Side-chain swaps in a nanobody against a Campylobacterales HIT family protein

The target was a HIT family protein from Campylobacterales.

Target sequence: MIFEDEFIKIELENSEIPWVKIFTKKEYKELSDCDESTRKRLFEAAFIVEKTMLEFYNPDKINWASFANYVPKVHIHIQARFKDDSFFPESMWGVRQRDGAKRELEIDKYIKFLKEKLY

Starting nanobody (VHH) sequence: EVQLVESGGGLVQPGGSLTLSCAASGSTSSFDIMAWYRQAPGKKRELVAGIFNNGRIQYMDSVKGRFTISRDNAKNSVYLQMNSLRAEDTAVYYCAAQHASIDSPREYWGQGTLVTVSS

A model of the two together, with the target as the first chain:
């Protein structure tokens, strides 16, 4: 867990790409079940994650995904995608296309930058 | 413990054919994706063909029309029929399988089988 407030928790996914998961603190089955305050904070945080990833990593695309089939609580995946990553143009859940470019993510520095924007 | 075992590699003349087979053990469920990759000496590993559990298929351009991927979900097996083989198809061929519908996707790899296309 890298960030927590009244409405959300943010976790880092260990990956070749920058990838975070944003959970609601209160458990909801569907995004539309979220109370208004939780939904507002969830999407506000998701946009902050997207903007910070764009600034810090200059990726080719940002991907958002909300599945929750195996972890049955609302959460949003936010990923920084590169044309030379292992899966592009497929999702990270698709078939691997290549051995992706090795990248130093400087993840601790990114997390510090992200947290400054979330408070 | 998931294990993938390839078979069917060998020496074949240009214009010839081979069928590669890969059987997965140690999982009671079907994989979302099964795929063949190859690595020629001094080159990066590349996707040859992938097949989803719903029947969607991808091929690399240079093998389209010559190679056919298929799978048998009851046997947790994937096959690659290689026709009209060329010297540039010489490589170690790797089988891979993914549980892509889980929240954090997992990949499993075989040890590889050598295909040599030579006179």

All structures and effects described here were computed, and none was confirmed by experiment.

Mutant p.Arg56Tyr + p.Gln58Ile + p.Asp103Trp was predicted to behave as a severely compromised binder relative to the starting nanobody, the initial baseline. In the binder's CDR2, Arg56 had formed a salt bridge with target Glu90, and Gln58 had hydrogen-bonded to target Glu90 and Gln97. In CDR3, Asp103 had paired with target Lys21 and hydrogen-bonded to target His75 and His77. The mutant could not be placed reliably, perhaps because these polar partners were left facing largely hydrophobic side chains.

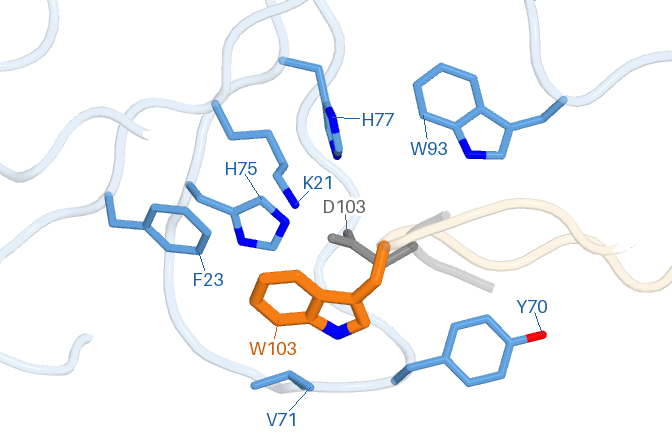
Binder swap p.Asp103Trp, with the old side chain in gray, the new one in orange, and target residues including Lys21, His75 and His77 in blue. The close-ups each come from a single predicted structure, whose polar contacts are dashed; the description keeps to bonds found in a majority of the models.

Mutant p.Arg56Asn + p.Gln58His + p.Ser101Trp + p.Glu107Met was likely, as modelled, a much poorer binder than the baseline. Binder Ser101 had hydrogen-bonded to target Tyr70, and binder Glu107, also in CDR3, had paired with target Arg96. No dependable complex emerged, but neutral residues at 56 and 107 could have sustained neither original salt bridge.

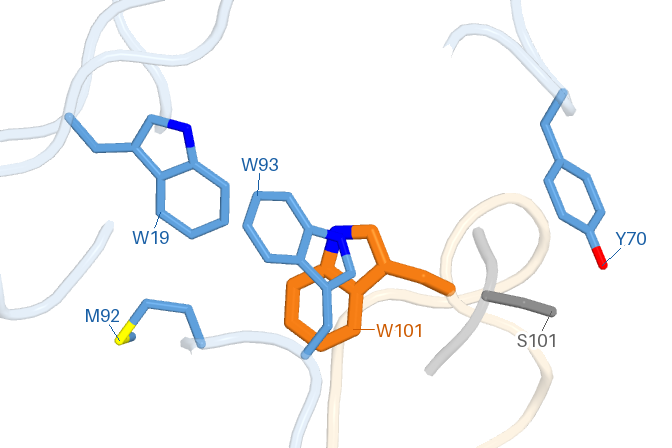
Swap p.Ser101Trp, overlaid on the baseline pose near target Trp19, Tyr70 and Trp93.

Our model estimated that p.Ala100Pro + p.Ser104Thr + p.Pro105Asp + p.Glu107Thr greatly diminished binding. In CDR3, Ala100 had rested against target Trp93 and Pro105 against target Trp19 and Trp93, while Ser104 had hydrogen-bonded to target Glu13. The new contacts were uncertain; relocating a proline may have reshaped the loop, and aspartate would bring charge to an aromatic patch.

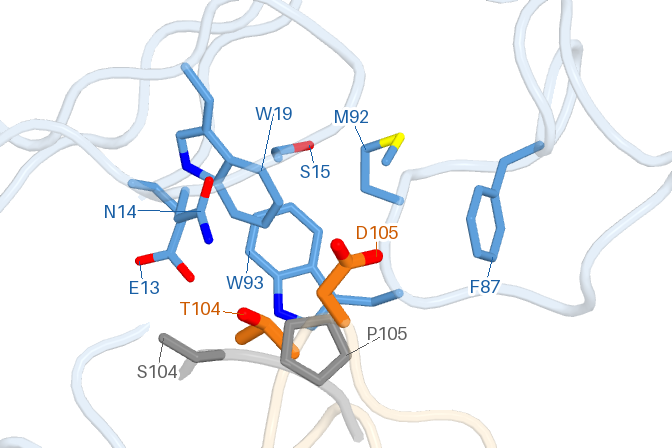
Swaps p.Ser104Thr + p.Pro105Asp, overlaid on the baseline pose near target Glu13, Trp19 and Trp93.

For the p.Ile102Met + p.Pro105Tyr mutant, predicted affinity fell far below the baseline. Binder Ile102 had lain against target Tyr70, with its backbone bonded to target Trp93. Flexible methionine and bulky tyrosine may have disturbed the fit of CDR3, although no trustworthy pose was available to show this.

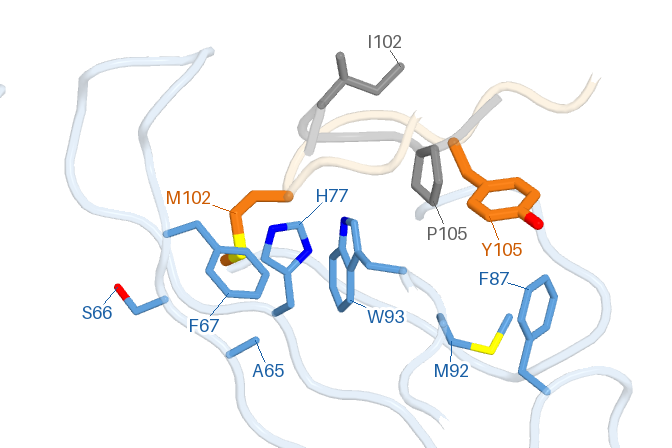
Swaps p.Ile102Met + p.Pro105Tyr, overlaid on the baseline pose near target Phe67, Phe87 and Trp93.

When p.Ser101Leu + p.Pro105Leu + p.Glu107Ile was introduced into the baseline, predicted binding declined steeply. The binding geometry was unresolved, but these aliphatic CDR3 side chains could supply neither the hydrogen bond to target Tyr70 nor the salt bridge to target Arg96.

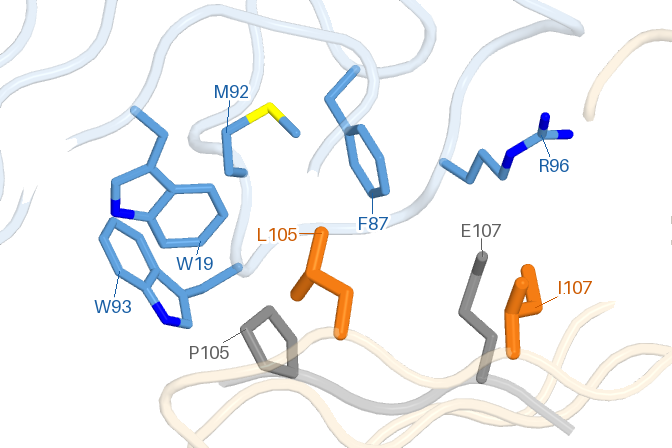
Swaps p.Pro105Leu + p.Glu107Ile beside target Trp19, Trp93 and Arg96.

Mutant p.Pro105Val + p.Glu107Trp behaved in the calculation as a heavily compromised binder. It gave up both the rigid ring against target Trp19 and Trp93 and the negative charge facing target Arg96. Either loss might explain why it found no convincing position on the target.

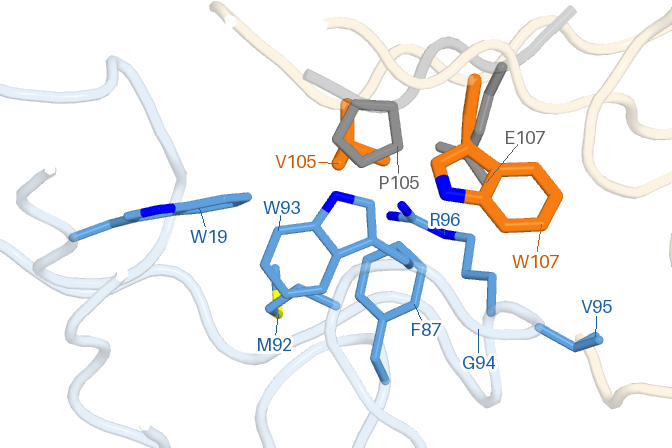
Swaps p.Pro105Val + p.Glu107Trp beside target Trp19, Trp93 and Arg96.

Mutant p.Ala35Ser + p.Ser101Thr + p.Glu107Asp was expected to be a poorer binder than the baseline. Ser35 in CDR1 still only grazed target Val95, Thr101 kept the hydrogen bond to target Tyr70, and Asp107 kept the salt bridge to target Arg96. Binder framework Arg45, however, lost its packing against target Asp99. The shorter acid may have shifted the binder, but the contacts did not single out a cause.

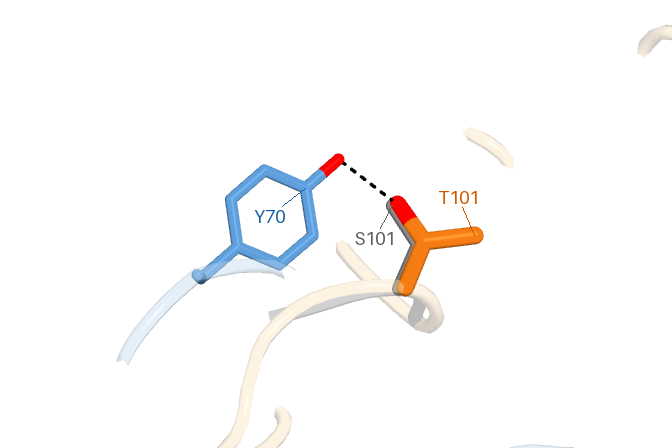
Swap p.Ser101Thr beside target Tyr70.

Our model estimated that p.Asn53Ile + p.Ile102Asp boosted binding, and this mutant became the baseline. CDR2 position 53 made no lasting contact before or after. Asp102 kept isoleucine's packing against target Tyr70, added target Phe67 and Ala68, and hydrogen-bonded to the target backbone from Ala68 through Val71. A carboxylate can accept bonds from several backbone amides in a loop, which plausibly outweighed losses such as the bond from binder Ser101 to target Tyr70. Neither swap was tested alone.

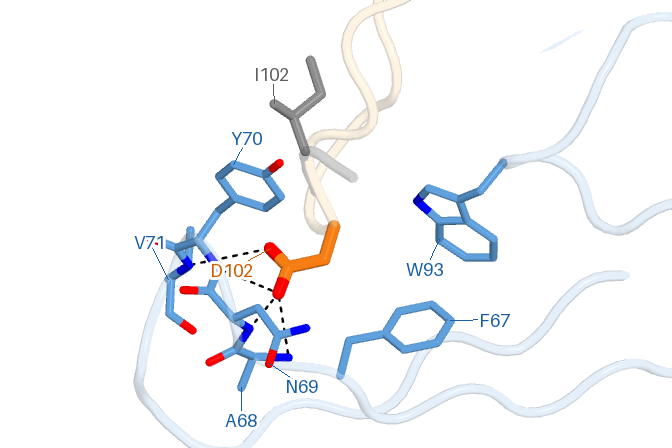
Swap p.Ile102Asp beside target Phe67 through Val71 and Trp93.

For the p.Asp32Glu + p.Ser101Gly + p.Asp103Ser + p.Ser104Asp mutant, computed affinity fell sharply from the new baseline. Asp32 in CDR1 had only brushed target Tyr70, whereas binder Asp103 and Ser104 had hydrogen-bonded to target His75 and Glu13, respectively. With no reliable pose, repulsion between Asp104 and target Glu13 remained a conjecture, as did loosening of CDR3 by glycine.

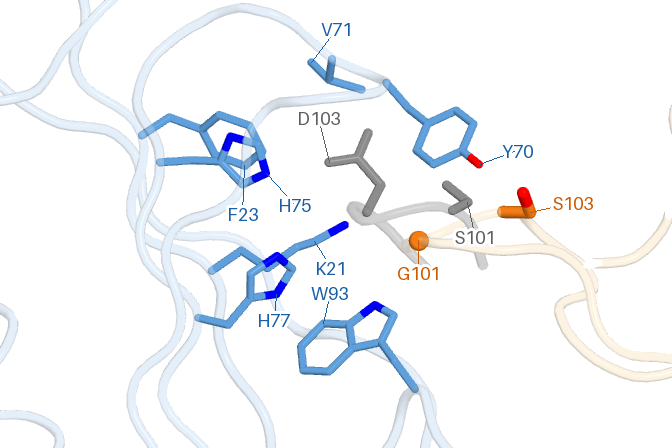
Swaps p.Ser101Gly + p.Asp103Ser, overlaid on the baseline pose near target Lys21, Tyr70 and His75.

When p.Ser104Thr + p.Pro105Leu was introduced into the baseline, modelled binding declined. Threonine preserved the hydroxyl and its bond to target Glu13. Leucine lay against target Phe87 instead of Trp19 and Trp93, possibly a poor trade in this version of the loop.

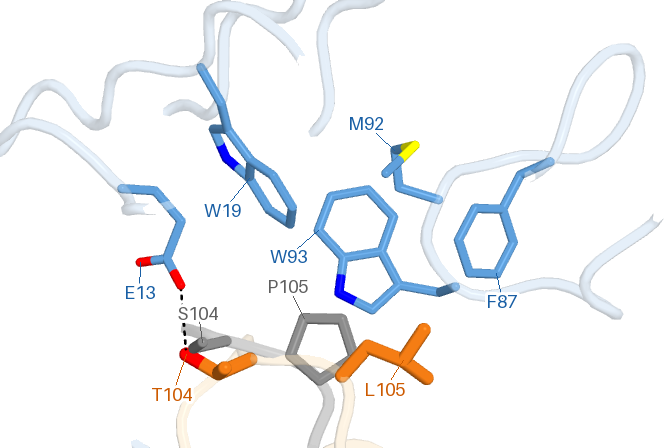
Swaps p.Ser104Thr + p.Pro105Leu beside target Glu13, Trp19, Phe87 and Trp93.

Mutant p.Ile57Thr + p.His99Leu + p.Ala100Ile + p.Asp103Glu was predicted to behave as an improved binder and became the baseline. Binder positions 57 (CDR2) and 99 (CDR3) had no persistent contacts in either form. Where Ala100 had merely skimmed target Tyr70, Ile100 bonded to it through the binder backbone and packed against target Trp93. Position 103 exchanged its bond to target His75 for a backbone bond to Trp93. Binder Ser104 gained contacts with target Glu13 and Asn14, while the salt bridge from binder Arg56 to target Glu90 disappeared. The larger hydrophobe at 100 may have filled space better, though its contribution was not isolated.

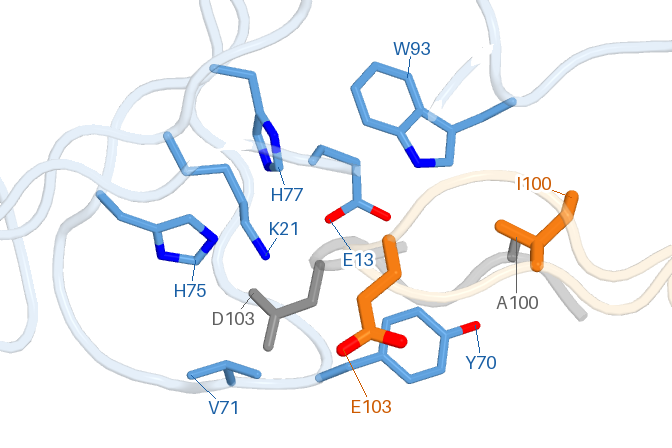
Swaps p.Ala100Ile + p.Asp103Glu beside target Tyr70, His75, His77 and Trp93.

Mutant p.Gln58Asn + p.Ser101Phe + p.Asp102Trp + p.Ser104Trp was likely, by calculation, a far poorer binder than the baseline. Binder Gln58 had hydrogen-bonded to target Gln97, Asp102 to the target backbone at Tyr70 and Val71, and Ser104 to target Glu13 and Asn14. Three large aromatics probably crowded sites suited to small polar groups, although the complex could not be modelled with confidence.

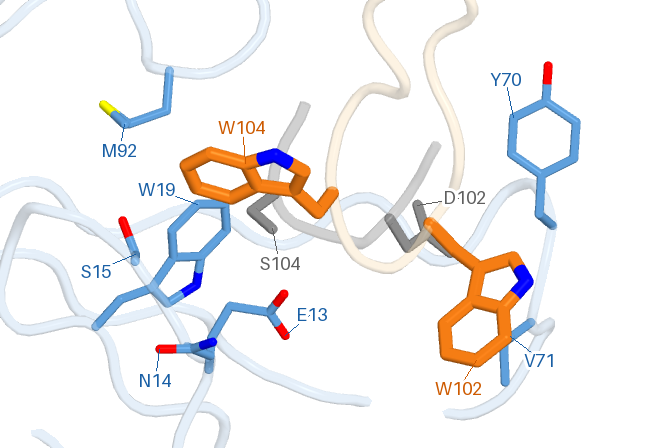
Swaps p.Asp102Trp + p.Ser104Trp beside target Glu13, Asn14, Tyr70 and Val71.

Our model estimated that p.Ile33His + p.Phe52Met + p.Asp102Asn + p.Ser104Asp strongly diminished binding. Ile33 in CDR1 and Phe52 in CDR2 had both covered target Val95. No clear pose resulted; possible causes included poorer hydrophobic cover there, loss of charge at binder position 102, and an acid again placed near target Glu13.

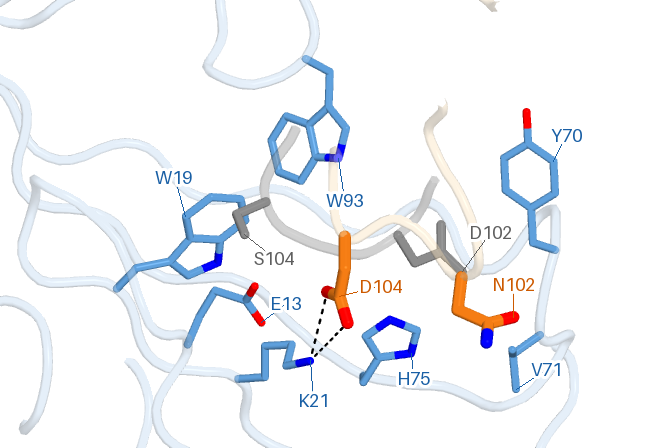
Swaps p.Asp102Asn + p.Ser104Asp beside target Glu13, Tyr70 and Val71.

For the p.Thr28Lys + p.Pro105Leu mutant, predicted affinity fell far below the baseline. Neither residue at CDR1 position 28 engaged the target consistently. Leu105 retained proline's contact with target Phe87 and added Met92, and binder Asp102 gained bonds to the target backbone. However, binder Glu103 lost its backbone bond to target Trp93, and Ser104 its bonds to target Glu13. These mixed changes did not readily explain so large a drop.

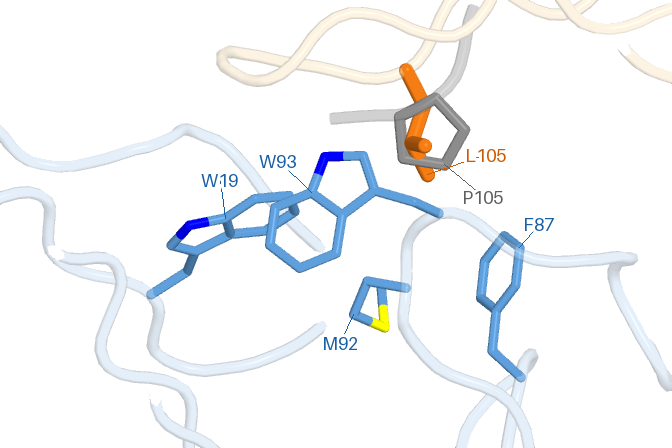
Swap p.Pro105Leu beside target Trp19, Phe87, Met92 and Trp93.

When p.Ile33Arg + p.Ser101Arg + p.Asp102Trp was introduced into the baseline, computed binding declined severely. Binder Ile33 had packed against target Gly94 and Val95, a surface presumably ill suited to arginine, and tryptophan could not reproduce the carboxylate bonds of binder Asp102. The mutant's own contacts remained undetermined.

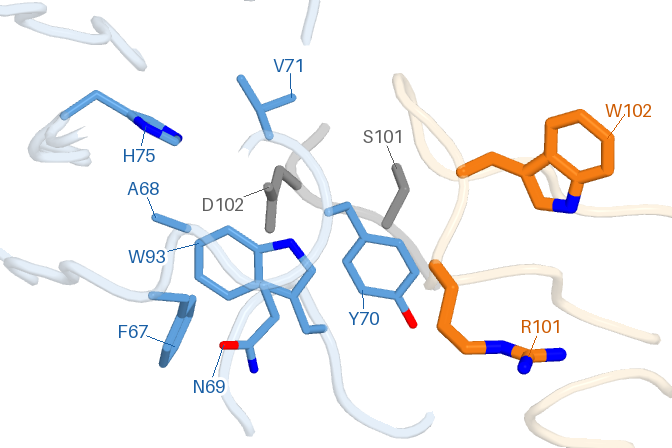
Swaps p.Ser101Arg + p.Asp102Trp, overlaid on the baseline pose near target Phe67 through Val71.

Mutant p.Ser30Ile + p.Ser104Thr + p.Pro105Leu behaved in the prediction as roughly equivalent to the baseline and was not retained. CDR1 position 30 still lacked a stable contact, Thr104 lost serine's contacts with target Glu13, Asn14 and Trp19, and Leu105 lay against target Phe87. Binder Asp102 released the target backbone at Tyr70 and Val71, while binder Glu103 gained target Phe67, Ala68 and His75, perhaps balancing the losses.

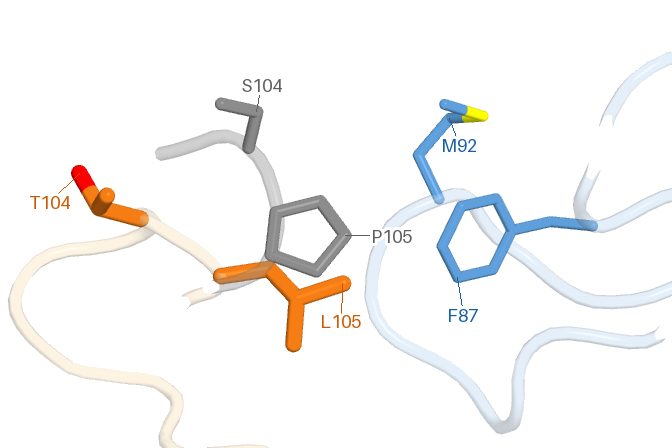
Swaps p.Ser104Thr + p.Pro105Leu near target Phe87 and Met92, with the baseline binder overlaid on the mutant pose.

Mutant p.Ser101Leu + p.Pro105Leu + p.Arg106Tyr was expected to be a better binder than the baseline and replaced it. Leu101 lost serine's backbone bond to target Trp93 and only grazed Tyr70, Leu105 kept the contact with target Phe87, and CDR3 position 106 had no regular partner before or after. Binder Glu103 again gained target Phe67, Ala68 and His75 as Asp102 lost its bonds to the target backbone. Because a similar rearrangement had brought no benefit in the preceding mutant, the contacts left this gain unexplained.

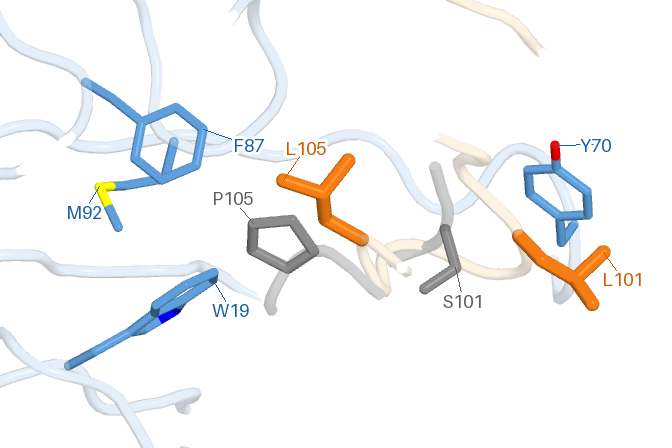
Swaps p.Ser101Leu + p.Pro105Leu beside target Trp19, Tyr70, Phe87 and Met92.

The p.Ser101Leu + p.Pro105Leu + p.Arg106Tyr mutant was the best design overall, with a confidently modelled interface and predicted binding far better than at the start. In all, it carried p.Asn53Ile + p.Ile57Thr + p.His99Leu + p.Ala100Ile + p.Ser101Leu + p.Ile102Asp + p.Asp103Glu + p.Pro105Leu + p.Arg106Tyr.

Final sequence: EVQLVESGGGLVQPGGSLTLSCAASGSTSSFDIMAWYRQAPGKKRELVAGIFINGRTQYMDSVKGRFTISRDNAKNSVYLQMNSLRAEDTAVYYCAAQLILDESLYEYWGQGTLVTVSS

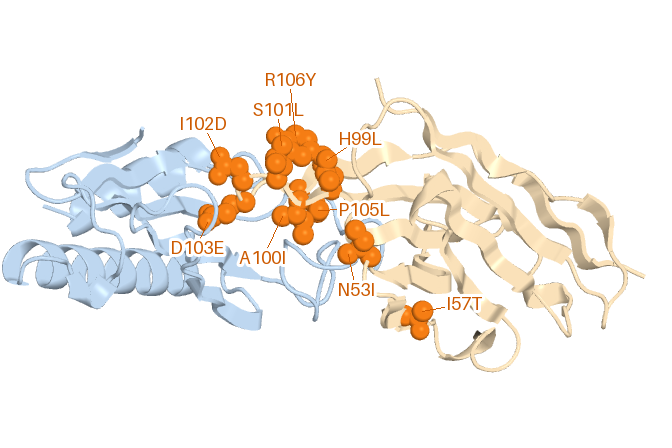
The final complex, with the target in pale blue, the binder in pale orange and side chains differing from the start as orange spheres.

Taken together, the predictions favored a CDR3 that combined acids with aliphatic side chains, although every mutant carried several swaps and each preference was therefore an inference. Binder Glu103 engaged target His75, His77 and the Ala68 backbone, Asp102 lay against target Tyr70, and Glu107 paired with target Arg96. Around them, Ile100 covered target Trp93 and Leu105 met target Phe87. The target stretch from Gly94 to Asp99 was held by binder residues unchanged from the start: hydrophobic Ile33, Leu47 and Phe52 around target Val95, aromatic Tyr37 and Trp109 against target Arg96, hydrogen-bonding Gln58 and Gln98, and Arg45 opposite target Asp99.

The predictions disfavored mutants that removed the acid at binder position 102 or 103, altered Glu107, put histidine or arginine at 33, or placed aspartate or tryptophan at 104. Leucine at 101 or 105 appeared in both improved and much poorer designs, so it was favored only in a suitable context, here a loop with Ile100, Tyr106 and all three acids.